The target was a parvulin-like PPIase.

Target sequence: MADKIKASHILIATADGERSRSQLSAEDAEAKIKELKEELDNGADFGELAKANSDCPSGADGGDLGFFGPNDMVPSFGAAAFKLEKGEASDVVKTSFGFHLILRTG

Starting minibinder sequence: RRVQTVEARIVRVKDGYWIRFRDPKGRLFMFAYRDGVLYQYLSPDYELDERVRLNAVDKDGRRYRFIVRQEGDRYVLERDDDQ

All structures and outcomes described here were predicted by a model, and none was measured experimentally.

The first mutant changed binder Gln40 to Asn, at a strand position whose backbone hydrogen-bonded to target Arg19. Predicted binding was essentially unchanged, and the starting design remained the parent. Asn40 only grazed target Arg19 and Phe97, while binder Asp35 gained a salt bridge with target Arg21. The longer amide apparently offered no advantage.

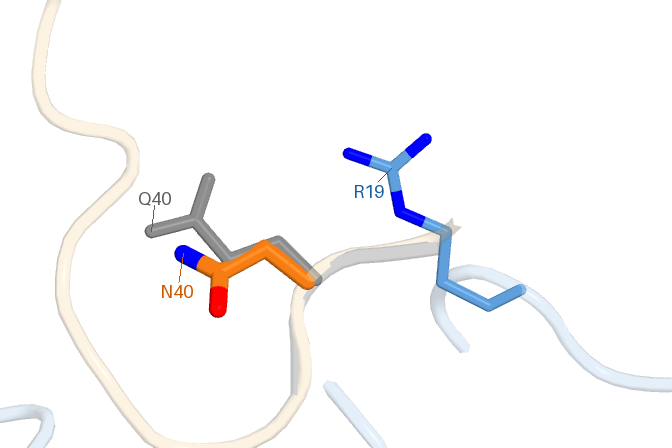
Binder Gln40 to Asn beside target Arg19, with the old side chain in gray, the new one in orange and target residues in blue. Throughout, dashed lines are the polar contacts of just the one model drawn; some don't hold up in repeat predictions, and the text doesn't count them.

Binder Val13, a loop residue resting against target Pro57 and Ala60, was changed to Thr. This mutant scored above the parent and replaced it. Thr13 kept only the Pro57 contact, and binder Arg34 gained a hydrogen bond to the backbone of target Arg19. Thr resembles Val in shape but carries a hydroxyl, which may suit a partly exposed loop.

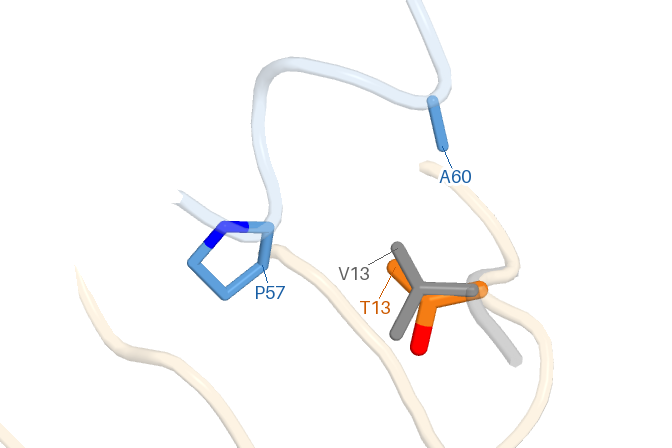
Binder Val13 to Thr, with target Pro57 and Ala60.

The mutation Leu28 to Glu altered a binder strand residue that lay against target Asp72. It was predicted to destabilize the complex and was dropped. Glu28 still touched Asp72, so the likely cost was placing one carboxylate beside another.

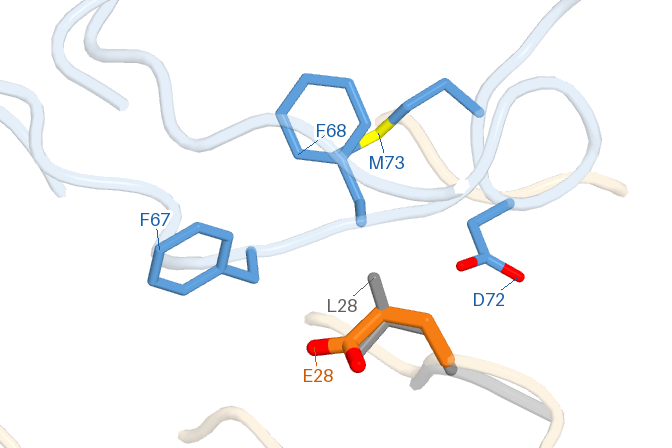
Binder Leu28 to Glu, with target Phe67, Phe68, Asp72 and Met73.

Two binder loop mutations were combined, Leu42 to Val and Lys59 to Glu. Leu42 had packed against target His9, Leu65, Phe77 and Phe97, whereas Lys59 only brushed target Asp61. Predicted binding was much weaker, and the parent was kept. Val42 retained the backbone hydrogen bond with target Val74, but its packing was limited to Met73 and Phe77. Glu59 made no stable contact. Val was probably too short to fill this largely hydrophobic pocket, although the charge reversal may also have contributed.

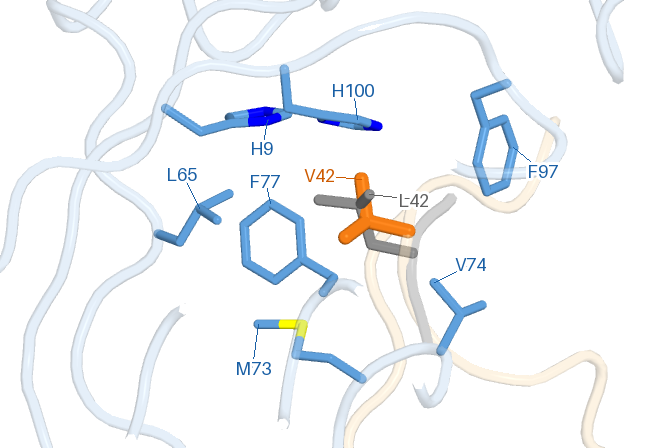
Binder Leu42 to Val, with target His9, Leu65, Met73, Val74, Phe77, Phe97 and His100.

Another mutant paired binder Asp15 to Asn with Arg20 to His. Asp15, in a loop, had formed a salt bridge with target Arg21, and Arg20, on a strand, had packed against target Leu65 and hydrogen-bonded to its backbone. The predicted effect was negative, so neither mutation was retained. Both new residues made only marginal contact with those partners. Asn lacks the charge of Asp and His lacks the reach of Arg, and either loss could have mattered.

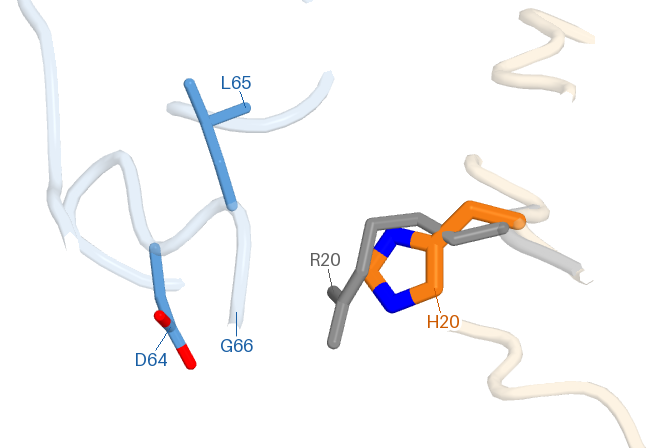
Binder Arg20 to His, with target Asp64, Leu65 and Gly66.

Binder Tyr39 to Asp and Tyr41 to Ile were tested together. Both tyrosines had leaned on target Arg19, and Tyr41, in a loop, also hydrogen-bonded to its backbone and touched target Pro57 and Phe97. Predicted binding was stronger, and this mutant became the parent. Asp39 stayed against Arg19, and Ile41 contacted Arg19 and Phe97. Binder Arg34 gained a backbone hydrogen bond to target Arg21, while binder Asp15 lost its salt bridge there. An acid beside arginine and a compact hydrophobe beside phenylalanine were both plausible fits, but their effects were not separated.

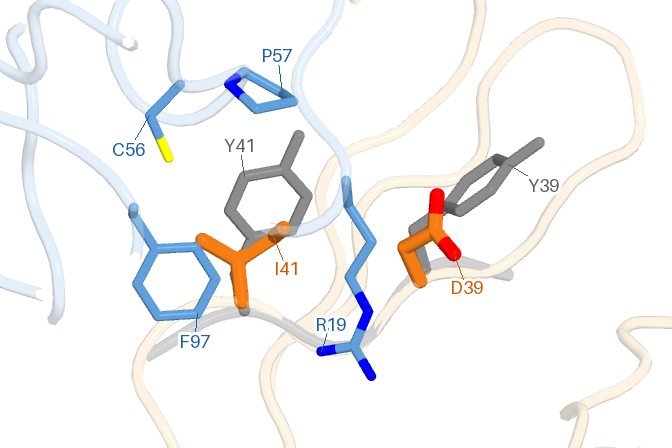
Binder Tyr39 to Asp and Tyr41 to Ile, with target Arg19, Cys56, Pro57 and Phe97.

Binder Asn55, a strand residue with no lasting target contact, was changed to Thr. The mutant scored level with the parent and was not adopted. Thr55 also stayed clear of the target, and contact shifts elsewhere had no evident net effect.

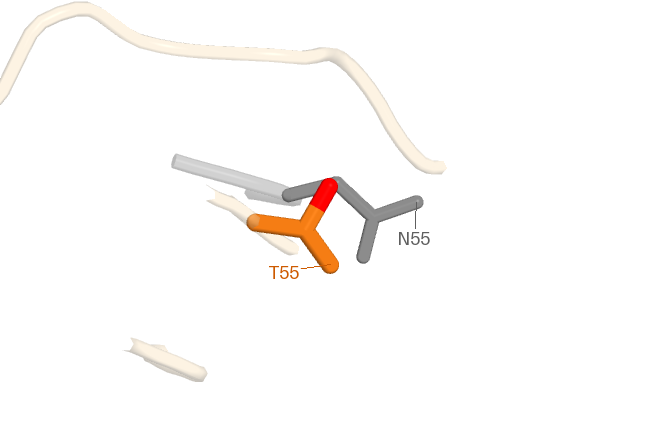
Binder Asn55 to Thr, with no target residue near enough to be shown.

The next mutant carried Pro44 to Lys and Asp45 to Arg in a binder loop. Pro44 had rested on target Met73, and Asp45 had formed a salt bridge with target Arg19 while lying near the like-charged target Glu18. The pair was predicted to stabilize the complex and was carried forward. Lys44 packed against target Asn71 and Met73, hydrogen-bonded to the Asn71 backbone and formed a backbone-to-backbone hydrogen bond with target Asp72. Arg45 put a positive charge near Arg19, which now formed a salt bridge with binder Asp39. Unlike Pro, Lys has a backbone NH to donate, so better pairing with the target loop may have outweighed that repulsion. Neither mutation was tested alone.

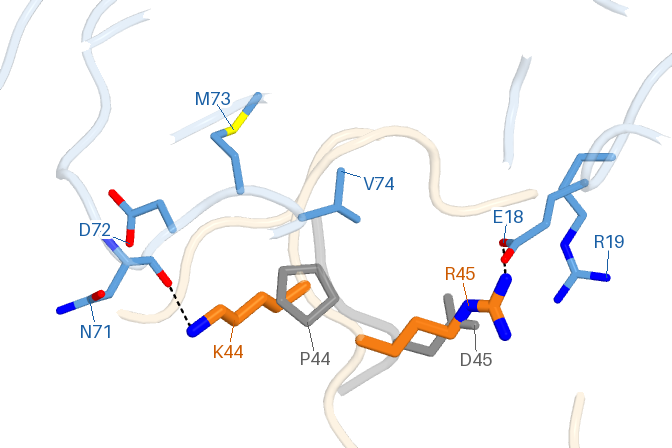
Binder Pro44 to Lys and Asp45 to Arg, with target Glu18, Arg19, Asn71, Asp72, Met73 and Val74.

Binder Met30 to Phe was combined with Asp39 to Tyr, both on strands. Met30 had lain against target Leu65 and Met73, and Asp39 had been paired with target Arg19. The mutant scored below the parent and was set aside. Phe30 touched the same residues as Met, and Tyr39 contacted Arg19 without a salt bridge. Binder Arg20 traded its hydrogen bond to target Leu65 for a salt bridge with target Asp64. The missing charge at position 39, the rigid ring at position 30, or both could have been responsible.

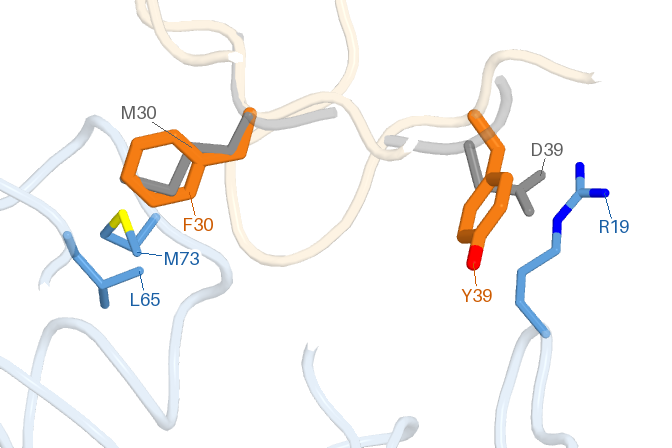
Binder Met30 to Phe and Asp39 to Tyr, with target Arg19, Leu65 and Met73.

Two further binder strand mutations, Arg34 to Trp and Gln40 to Trp, were made together. Arg34 had hydrogen-bonded to target Arg19 and Arg21 despite their like charge, while Gln40 had only skimmed target Arg19 and Phe97. The predicted effect was strongly negative, and the parent stood. Trp34 had no steady partner, and Trp40 faintly touched a different target residue, Glu85. Binder Trp18, Arg20 and Asp35 also lost contacts, suggesting that one or both bulky rings had shifted the binder's placement.

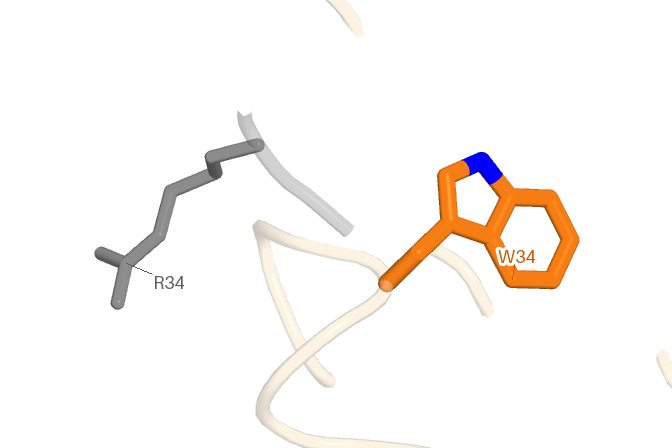
Binder Arg34 to Trp, with the old binder overlaid on the new pose and no target residue near enough to be shown.

Binder Gln40, with its light contacts to target Arg19 and Phe97, was then changed to Tyr. Predicted binding was weaker, and Gln was retained. Tyr40 hydrogen-bonded to target Glu18 and packed against Phe97, so the contacts did not explain the result. Together with the Asn and Trp mutants, it suggested that this position accommodated amides better than aromatic rings.

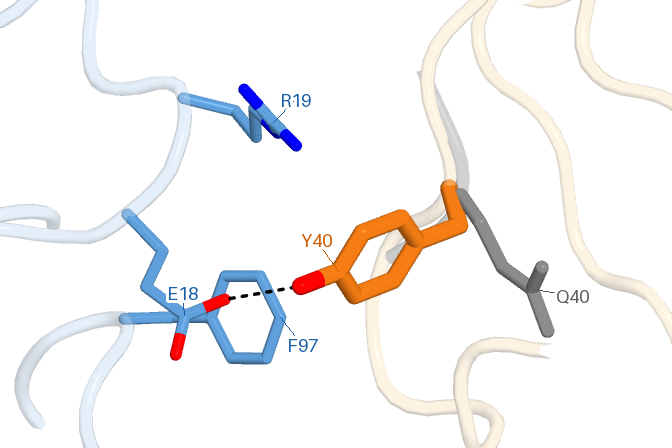
Binder Gln40 to Tyr, with target Glu18, Arg19 and Phe97.

Binder Met30 to Lys and Lys44 to Arg were introduced together. Met30 had contacted target Leu65 and Met73, and Lys44 had engaged the target loop from Asn71 to Met73. This mutant scored far below the parent and was discarded. Arg44 preserved the interactions of Lys. Lys30 kept the packing of Met and hydrogen-bonded to the backbone of target Leu65, while binder Arg20 lost its own bond to that backbone. Placing a charge between hydrophobic side chains was the likelier cost, though Arg44 could not be excluded.

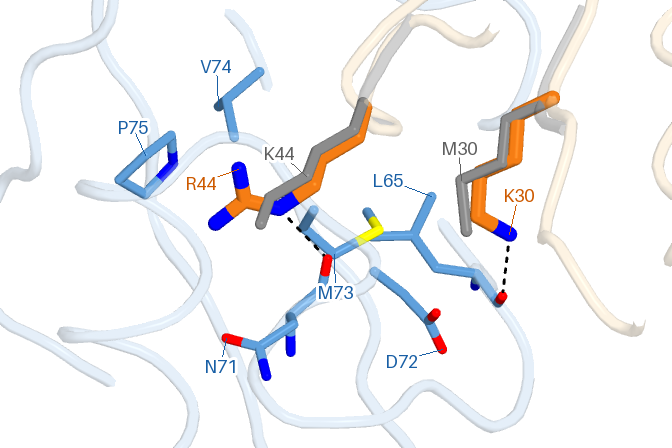
Binder Met30 to Lys and Lys44 to Arg, with target Leu65, Asn71, Asp72 and Met73.

Binder Arg12, a strand residue in glancing contact with target Ala60, was changed to Glu. The predicted effect was neutral, leaving the parent in place. Glu12 made no persistent contact, and charge at this peripheral position appeared to matter little.

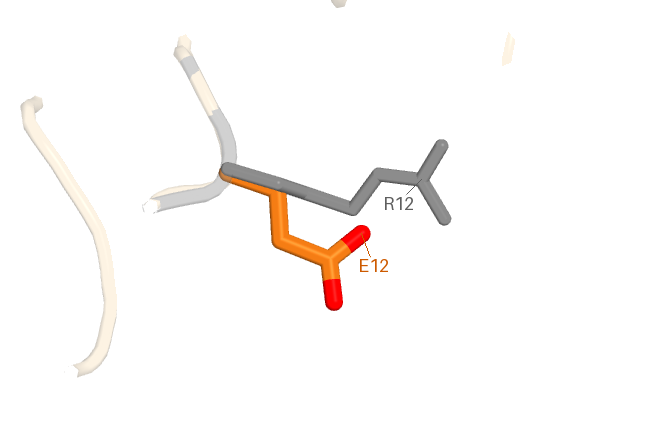
Binder Arg12 to Glu, with no target residue near enough to be shown.

The mutation Ile41 to Val shortened the binder loop residue that sat against target Phe97. Predicted binding was about the same, and Ile was kept. Val41 maintained that contact, so either branched hydrophobe seemed sufficient.

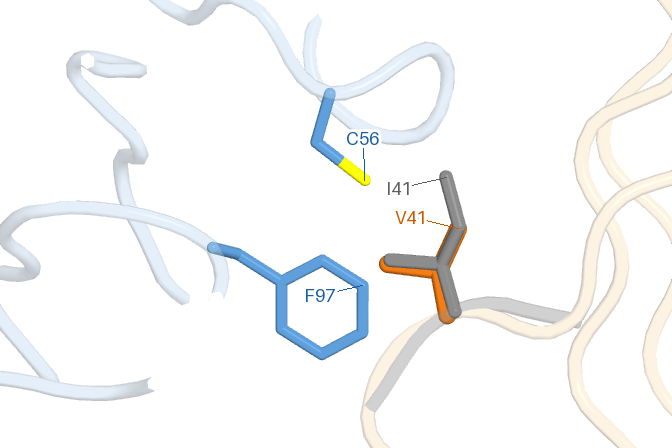
Binder Ile41 to Val, with target Cys56 and Phe97.

Binder Thr13 to Trp was paired with Arg20 to Leu. Thr13 had touched target Pro57, and Arg20 had both packed against and hydrogen-bonded to target Leu65. The mutations were predicted to destabilize the complex and were not kept. Both packing contacts survived, but Leu20 could not supply the hydrogen bond, and new salt bridges from binder Arg9 to target Asp61 and Asp64 evidently did not compensate. As with His20, the result was consistent with a preference for Arg, although the bulk of Trp13 offered another explanation.

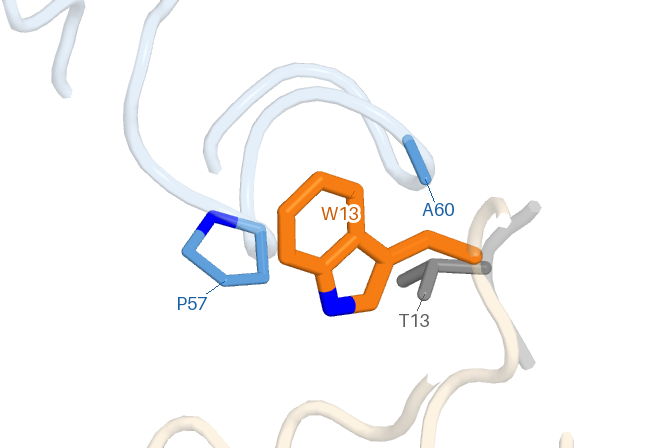
Binder Thr13 to Trp, with target Pro57 and Ala60.

Binder Leu42, which in this parent occupied the pocket formed by target His9, Leu65, Met73, Phe77, Phe97 and His100, was changed to Tyr. Predicted binding was far weaker, and the mutation was rejected. Tyr42 kept the backbone hydrogen bond with target Val74 and reached target Leu11 and Cys56, but lost Leu65, Met73 and Phe77. With the Val mutant, this suggested a pocket selective for shape, in which a long, flat ring fitted poorly.

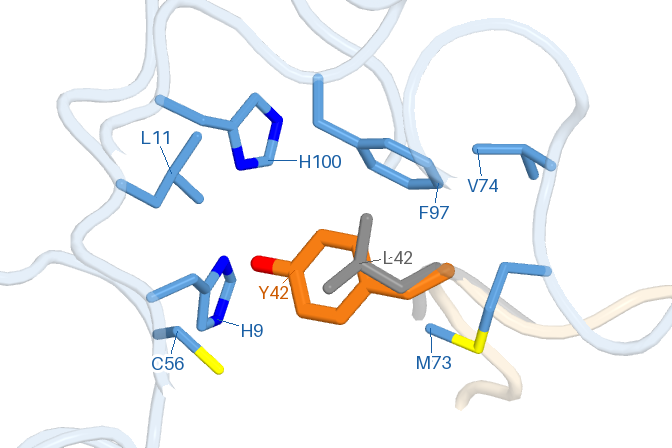
Binder Leu42 to Tyr, with target His9, Leu11, Cys56, Met73, Val74, Phe97 and His100.

Binder Trp18 to Tyr and Arg22 to Lys altered the same strand. Trp18 had covered target Cys56, Pro57 and Ser58, and Arg22 had formed a salt bridge with target Asp72 near target Lys4. The predicted effect was strongly negative, and the parent was unchanged. Tyr18 lost Cys56, though it gained packing and a hydrogen bond at target Leu65. Lys22 lost the salt bridge but remained near the like-charged Lys4. The broad indole, the guanidinium group or both were probably important.

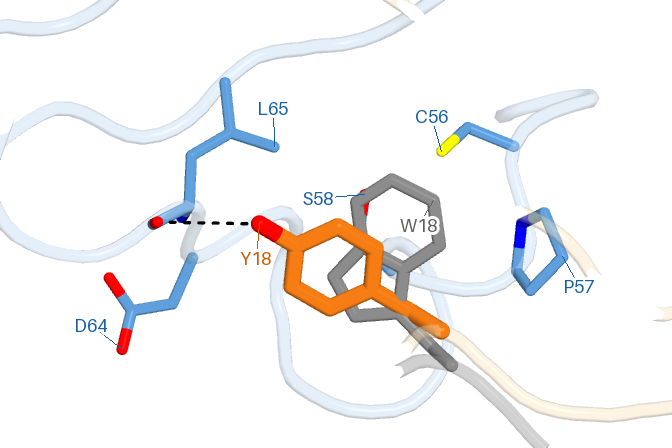
Binder Trp18 to Tyr, with target Cys56, Pro57, Ser58, Asp64 and Leu65.

The best design overall carried Val13 to Thr, Tyr39 to Asp, Tyr41 to Ile, Pro44 to Lys and Asp45 to Arg. It scored far above the starting design, and its interface was predicted with confidence.

Final sequence: RRVQTVEARIVRTKDGYWIRFRDPKGRLFMFAYRDGVLDQILSKRYELDERVRLNAVDKDGRRYRFIVRQEGDRYVLERDDDQ

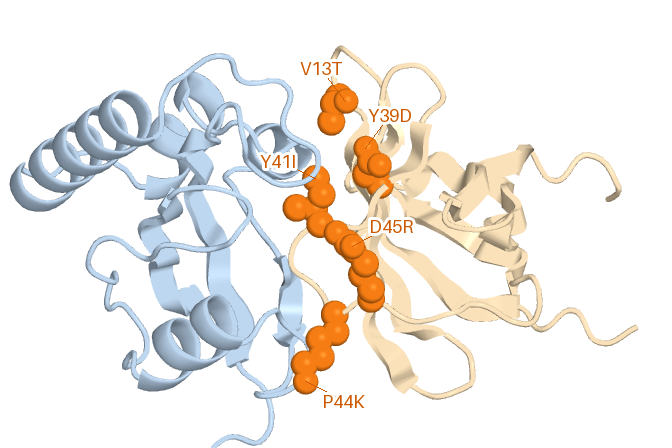
The final complex, with the target in pale blue, the binder in pale orange and side chains that differ from the start as orange spheres.

The predictions favored a binder anchored by Leu42 in the target pocket around His9, Leu65, Phe77 and Phe97, with its backbone bonded to target Val74. Around this anchor they favored Trp18 over target Cys56 to Ser58, a small Thr13 beside target Pro57, a flexible, nonpolar Met30 against target Leu65 and Met73, and Ile or Val at position 41 against target Phe97. The preferred polar partners were binder Arg20 for the target Leu65 backbone, Arg22 for target Asp72, Arg34 and Asp39 for the target loop bearing Arg19 and Arg21, and Lys44 along target Asn71 to Met73. Support for several of these, including Trp18 and Arg22, came only from paired mutations. The predictions disfavored an acid at binder position 28 beside target Asp72, aromatic rings at position 40, a bulky or shortened residue at position 42 and, less certainly, a charge at position 30 or Trp at position 34.